The target is a TfoX C-terminal domain-containing protein, and the sequence used here may be just one domain of it. The binder, a nanobody, was modelled against a helical surface that mixes hydrophobic and charged side chains.

Target sequence: MSQLTNLPNIGKILEKQLNTVGIKTIEDLKEIGSKEAWLKIREIDDSACYNRLCGLEGAIQNIRWFDLSDKDKKDLKDFYQFCK

Starting nanobody: QVQLQESGGGLVQAGGSLRLSCAASGSIDGIIIVGWYRQAPGKLRELVAAIYYTGFAFYADSVKGRFTISRDNAKNTVYLQMNSLKAEDTAVYYCNALQSTSTESTNYWGQGTQVTVSS

Residues are numbered sequentially along each chain, not by an antibody scheme. At the start, the binder's Ile33, Tyr37, Leu47, Ala50 and Asn96 surrounded target Phe82, while its third binding loop, CDR3, made hydrogen bonds to target Lys74 and Asp78. Every structure and outcome here is a model's prediction, not a laboratory measurement.

## Round 1: position 59

Changing tyrosine 59 to leucine, in CDR2, made no real difference in the prediction. The tyrosine had only grazed target Glu36, and the leucine found no steady partner. Neighbouring Phe58 lost its contact with target Cys83 at no evident cost. The starting design remained the current lead.

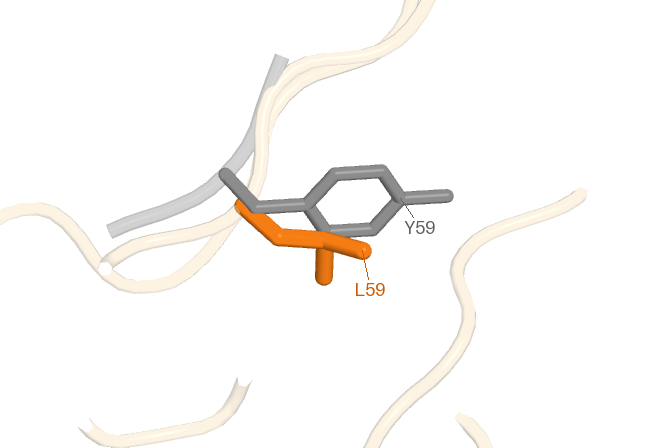
Tyrosine 59 to leucine, with the old side chain gray and the new one orange; target residues, blue in close-ups, are too distant to appear here. In every panel, a dashed line is a polar contact in that particular model; the description keeps to bonds found in a majority of the models.

## Round 2: position 96

Asparagine 96 to tyrosine, in CDR3, was expected to hurt and was dropped. The asparagine had rested against target Phe82, whereas the variant could not be placed with confidence. A bulky ring may not fit so close to that phenylalanine.

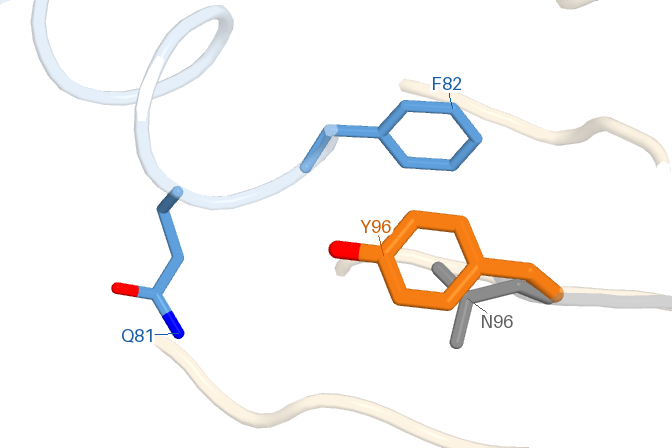
Asparagine 96 to tyrosine, overlaid on the earlier pose beside target Gln81 and Phe82.

## Round 3: positions 58 and 107

Phenylalanine 58 to serine in CDR2, together with asparagine 107 to serine in CDR3, came out far behind in the prediction. Phe58 had covered target Glu36, Leu39, Phe79 and Cys83, while Asn107 only brushed target Gln81 and Phe82. No reliable complex emerged, and neither change was kept. Losing the ring's broad packing is the likelier cause, although the changes were not tested separately.

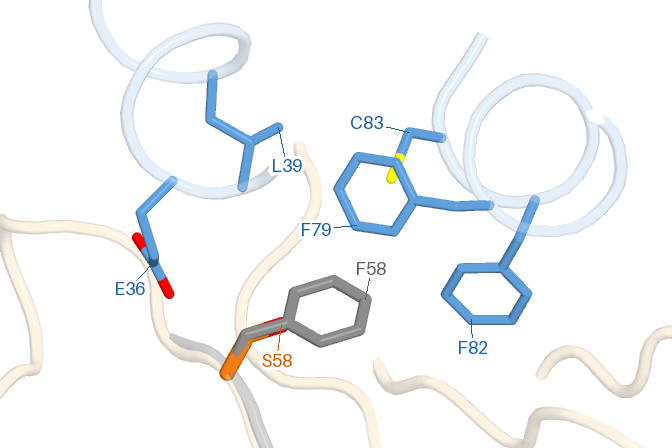
Phenylalanine 58 to serine, overlaid on the earlier pose with target Glu36, Leu39, Phe79, Phe82 and Cys83.

## Round 4: position 96

Asparagine 96 to serine was predicted to strengthen binding, and this design became the current lead. Both side chains lay against target Phe82, so the contacts alone do not explain the gain. Taken with the tyrosine result, it suggests a tight space that suits a small residue.

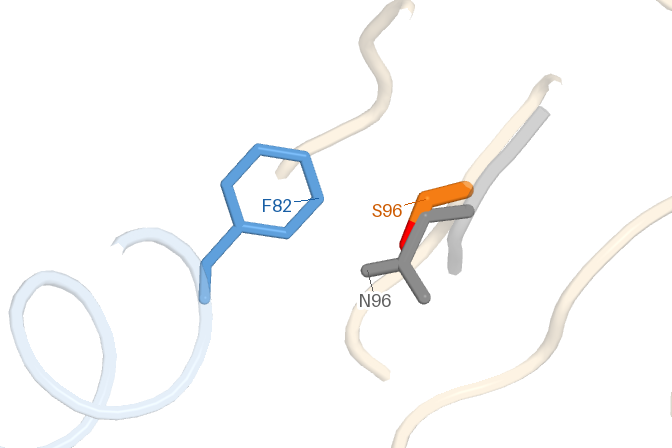
Asparagine 96 to serine, next to target Phe82.

## Round 5: position 56

With phenylalanine 56 changed to tyrosine in CDR2, the nanobody was more likely to bind, by the model. The phenylalanine had no consistent target contact, while the tyrosine just reached target Lys35 and Glu36. Its hydroxyl may suit this charged edge, though no hydrogen bond was seen. Tyr56 was carried forward.

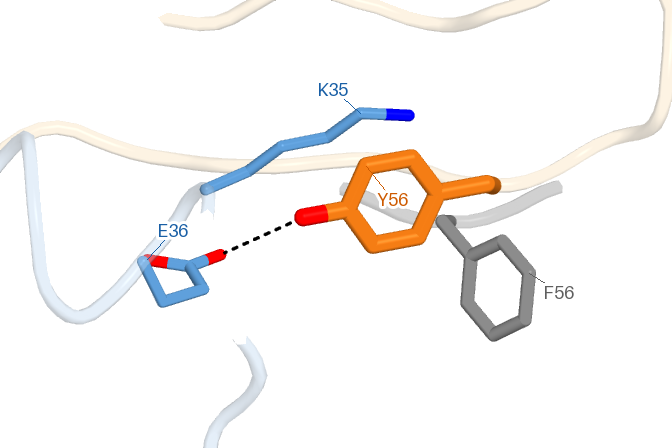
Phenylalanine 56 to tyrosine, near target Lys35 and Glu36.

## Round 6: positions 52 and 107

Tyrosine 52 to leucine in CDR2 and asparagine 107 to tyrosine in CDR3 together came out ahead in the prediction, and both joined the current lead. Tyr52 had hydrogen-bonded to target Lys35 and leaned on Phe79; the leucine packed against both and against Glu36. Position 107 traded a hydrogen bond to target Gln81 for one to the backbone of Asp78, and its new ring lay against Asp78 and Phe82.

The pose also shifted. Binder Ile32 moved from target Asp78 to Lys35, binder Ile33 reached target Phe79, and binder Thr54 gained a hydrogen bond to target Glu36. The binder's Ala50 and Phe58 lost touch with target Phe82 and Phe79, respectively. Neither change can be credited alone.

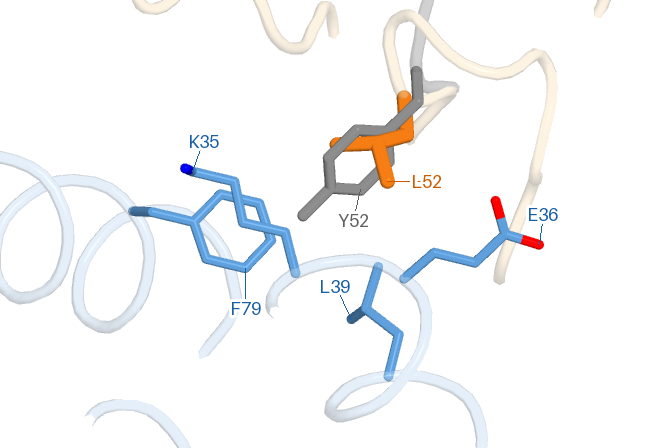
Tyrosine 52 to leucine, with the old binder overlaid on the new pose near target Lys35, Glu36, Leu39 and Phe79.

## Round 7: positions 54 and 102

Threonine 54 to isoleucine in CDR2, with serine 102 to arginine in CDR3, was predicted to weaken binding, so the current lead stood. Isoleucine still touched target Glu36 but had no hydroxyl to bond with it, and binder Leu52 exchanged target Lys35 for Leu39. Position 102 skimmed target Lys71 either way, which makes the lost hydrogen bond the more plausible cause.

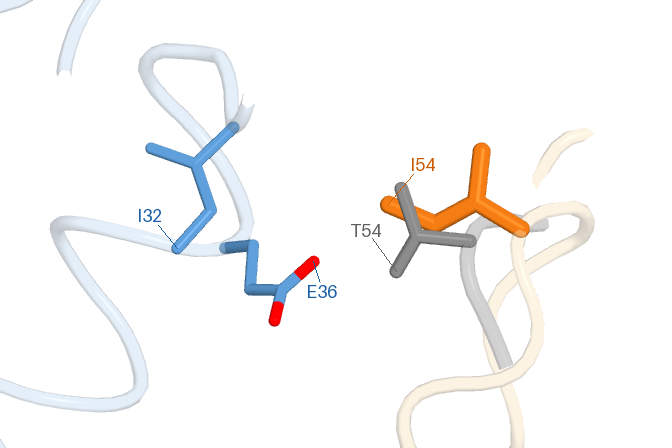
Threonine 54 to isoleucine, beside the target's Ile32 and Glu36.

## Round 8: positions 52 and 56

Changing leucine 52 to isoleucine and tyrosine 56 to asparagine gave what was expected to be a much weaker binder, and it was set aside. Ile52 kept target Glu36 and Phe79 but met Leu39 instead of Lys35. In the current lead, Tyr56 by now spread across target Glu36, Leu39 and Lys40; asparagine reached only Glu36. Its new hydrogen bond there apparently could not offset the altered packing at the two positions.

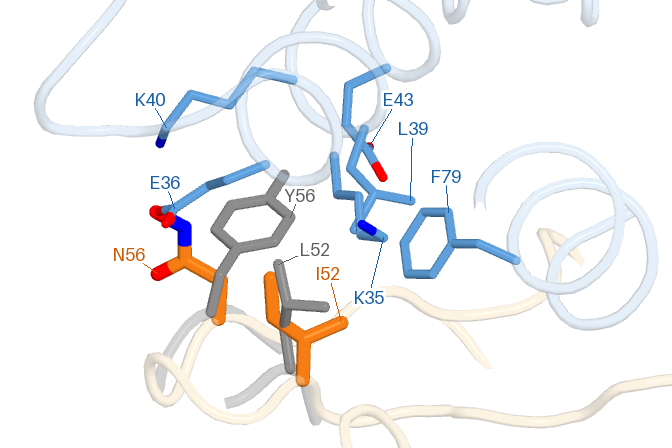
Leucine 52 to isoleucine and tyrosine 56 to asparagine, with target Lys35, Glu36, Leu39, Lys40, Glu43 and Phe79.

## Round 9: positions 33 and 102

Isoleucine 33 to methionine in CDR1, paired with serine 102 to glutamate, left the design less likely to bind, by the model. Position 33 still lay on target Phe79 and Phe82, and position 102 still grazed target Lys71, so the contacts offer no explanation. Both changes were discarded.

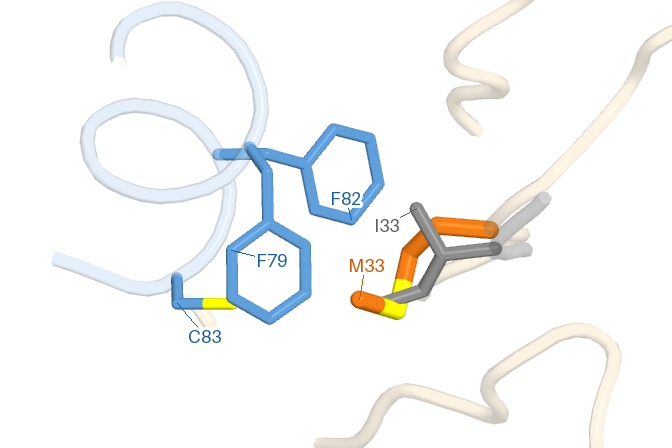
Isoleucine 33 to methionine, facing target Phe79, Phe82 and Cys83.

## Round 10: positions 100 and 107

Two CDR3 changes, serine 100 to asparagine and tyrosine 107 to phenylalanine, were together expected to help and entered the current lead. Position 100 went from a hydrogen bond with target Asp75 to simple packing against it. Phe107 stayed on target Asp78 and Phe82 without the tyrosine's backbone hydrogen bond. The source of the gain is unclear, but hydrogen bonds can be worth little when their partners must first shed water.

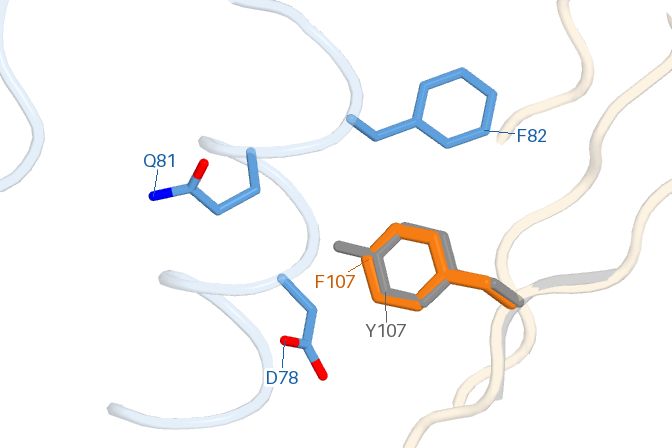
Tyrosine 107 to phenylalanine, with target Asp78, Gln81 and Phe82.

## Round 11: position 52

Leucine 52 to alanine was predicted to weaken binding sharply. Leucine had bridged target Lys35, Glu36 and Phe79, and alanine held none of them. This single change suggests that the position needs enough nonpolar bulk to span the gap. Leu52 stayed.

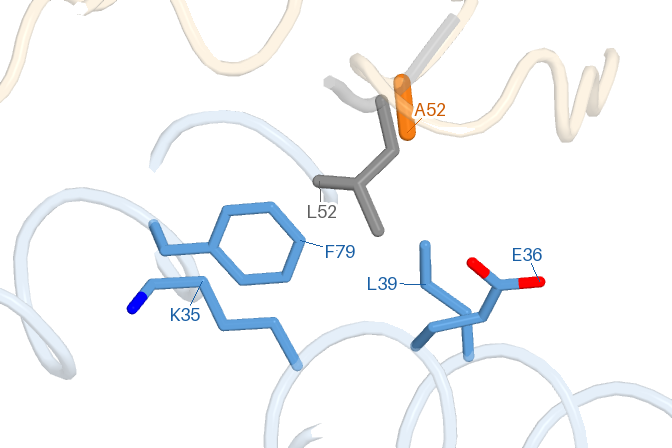
Leucine 52 to alanine, opposite target Lys35, Glu36, Leu39 and Phe79.

## Round 12: positions 56 and 105

Tyrosine 56 to histidine, combined with serine 105 to tyrosine in CDR3, fell far behind in the prediction and was not retained. Tyr105 preserved the hydrogen bond to target Asp78 and added contact with Gln81. However, the pose shifted, and His56 left target Glu36, Leu39 and Lys40 for a glancing contact with Asp75.

Binder Ile33 lost target Phe79, binder Leu52 lost target Lys35, and binder Lys64 lost its salt bridge to target Glu43. Either change could have driven the rearrangement.

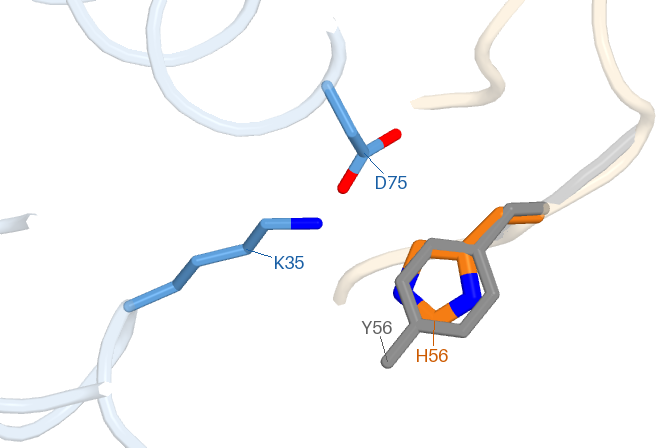
Tyrosine 56 to histidine, with the old binder overlaid on the new pose near target Lys35 and Asp75.

## Round 13: position 97

Alanine 97 to glycine, in CDR3, came out about level in the prediction. Each made only marginal contact with target Phe82, so the methyl group probably mattered little to the interface. The current lead kept its alanine.

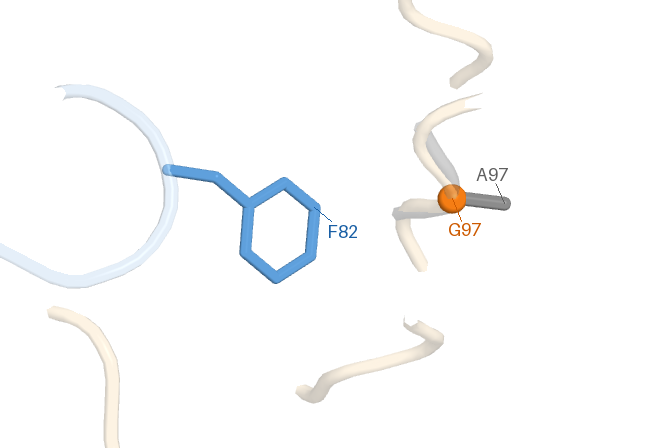
Alanine 97 to glycine, near target Phe82.

## Round 14: positions 32 and 103

The binder's isoleucine 32 to threonine in CDR1, along with threonine 103 to serine in CDR3, was expected to hurt, and neither was adopted. Ile32 had rested on target Lys35, which threonine hardly reached, while position 103 remained at the fringe of target Lys71. Binder Asn100 gained a hydrogen bond to target Asp75. Lysine's long hydrocarbon stem offers a packing surface, and losing that contact may explain the decline.

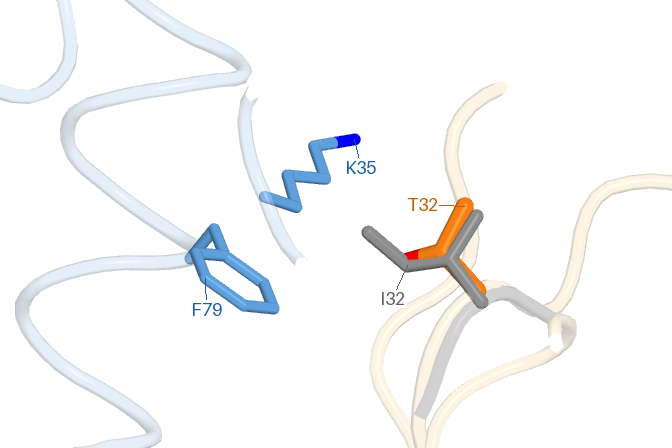
Binder isoleucine 32 to threonine, beside target Lys35 and Phe79.

## Round 15: position 35

Glycine 35 to histidine, in CDR1, made the nanobody far less likely to bind, by the model. Glycine had sat just within reach of target Phe82, and the variant had no dependable bound arrangement. Histidine probably filled space needed by the target's ring. Gly35 was retained.

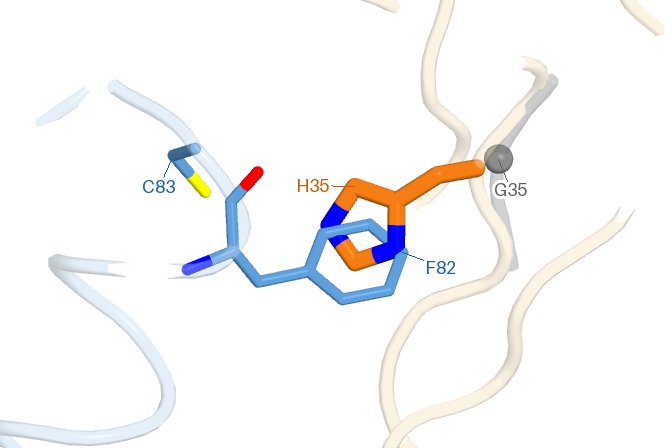
Glycine 35 to histidine, overlaid on the earlier pose with target Phe82 and Cys83.

## Round 16: position 102

Serine 102 to glutamate, alone, left predicted binding about the same and was not kept. Like serine, glutamate only brushed target Lys71, forming no salt bridge. This points to Met33 as the likelier liability in round 9, although the current lead had changed since then.

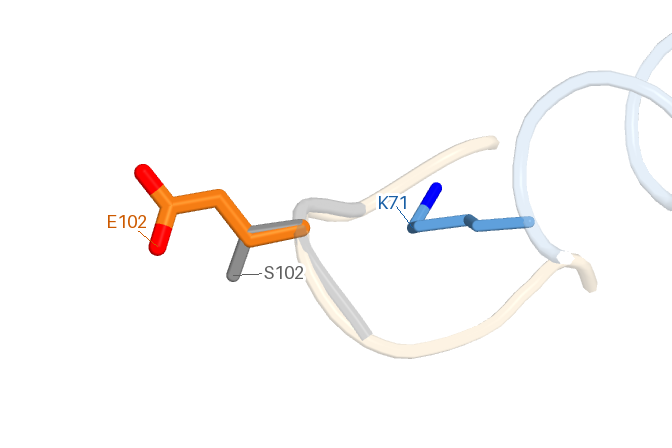
Serine 102 to glutamate, near target Lys71.

## The final design and what the target favors

The best design came from round 10 and was expected to be a far stronger binder than the start, with a confidently predicted interface. It carried Leu52, Tyr56, Ser96, Asn100 and Phe107.

Final nanobody: QVQLQESGGGLVQAGGSLRLSCAASGSIDGIIIVGWYRQAPGKLRELVAAILYTGYAFYADSVKGRFTISRDNAKNTVYLQMNSLKAEDTAVYYCSALQNTSTESTFYWGQGTQVTVSS

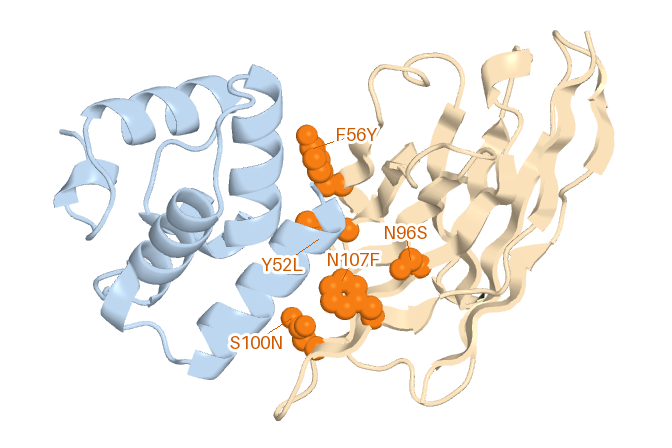
The final complex, with the target pale blue, the binder pale orange and side chains that differ from the start shown as orange spheres.

The predictions favor a hydrophobic cradle for target Phe82, built from the binder's Ile33, Tyr37, Leu47, Leu98 and Phe107, with small residues at 35 and 96 to leave room. Across target Lys35, Glu36, Leu39 and Phe79, they favor aliphatic side chains at binder positions 32 and 52, tyrosine at 56 and phenylalanine at 58. Single changes support the preferences at 35, 52, 56 and 96; the others rest on paired changes or contacts alone.

Around this core, the favored design joins binder Thr54, Lys64 and Ser105 to target Glu36, Glu43 and Asp78, respectively, through polar contacts. Binder positions 59, 97 and 102 tolerated the single changes tried. The predictions argue against crowding target Phe82, shrinking the binder's main packing residues, or giving up broad packing for an extra hydrogen bond.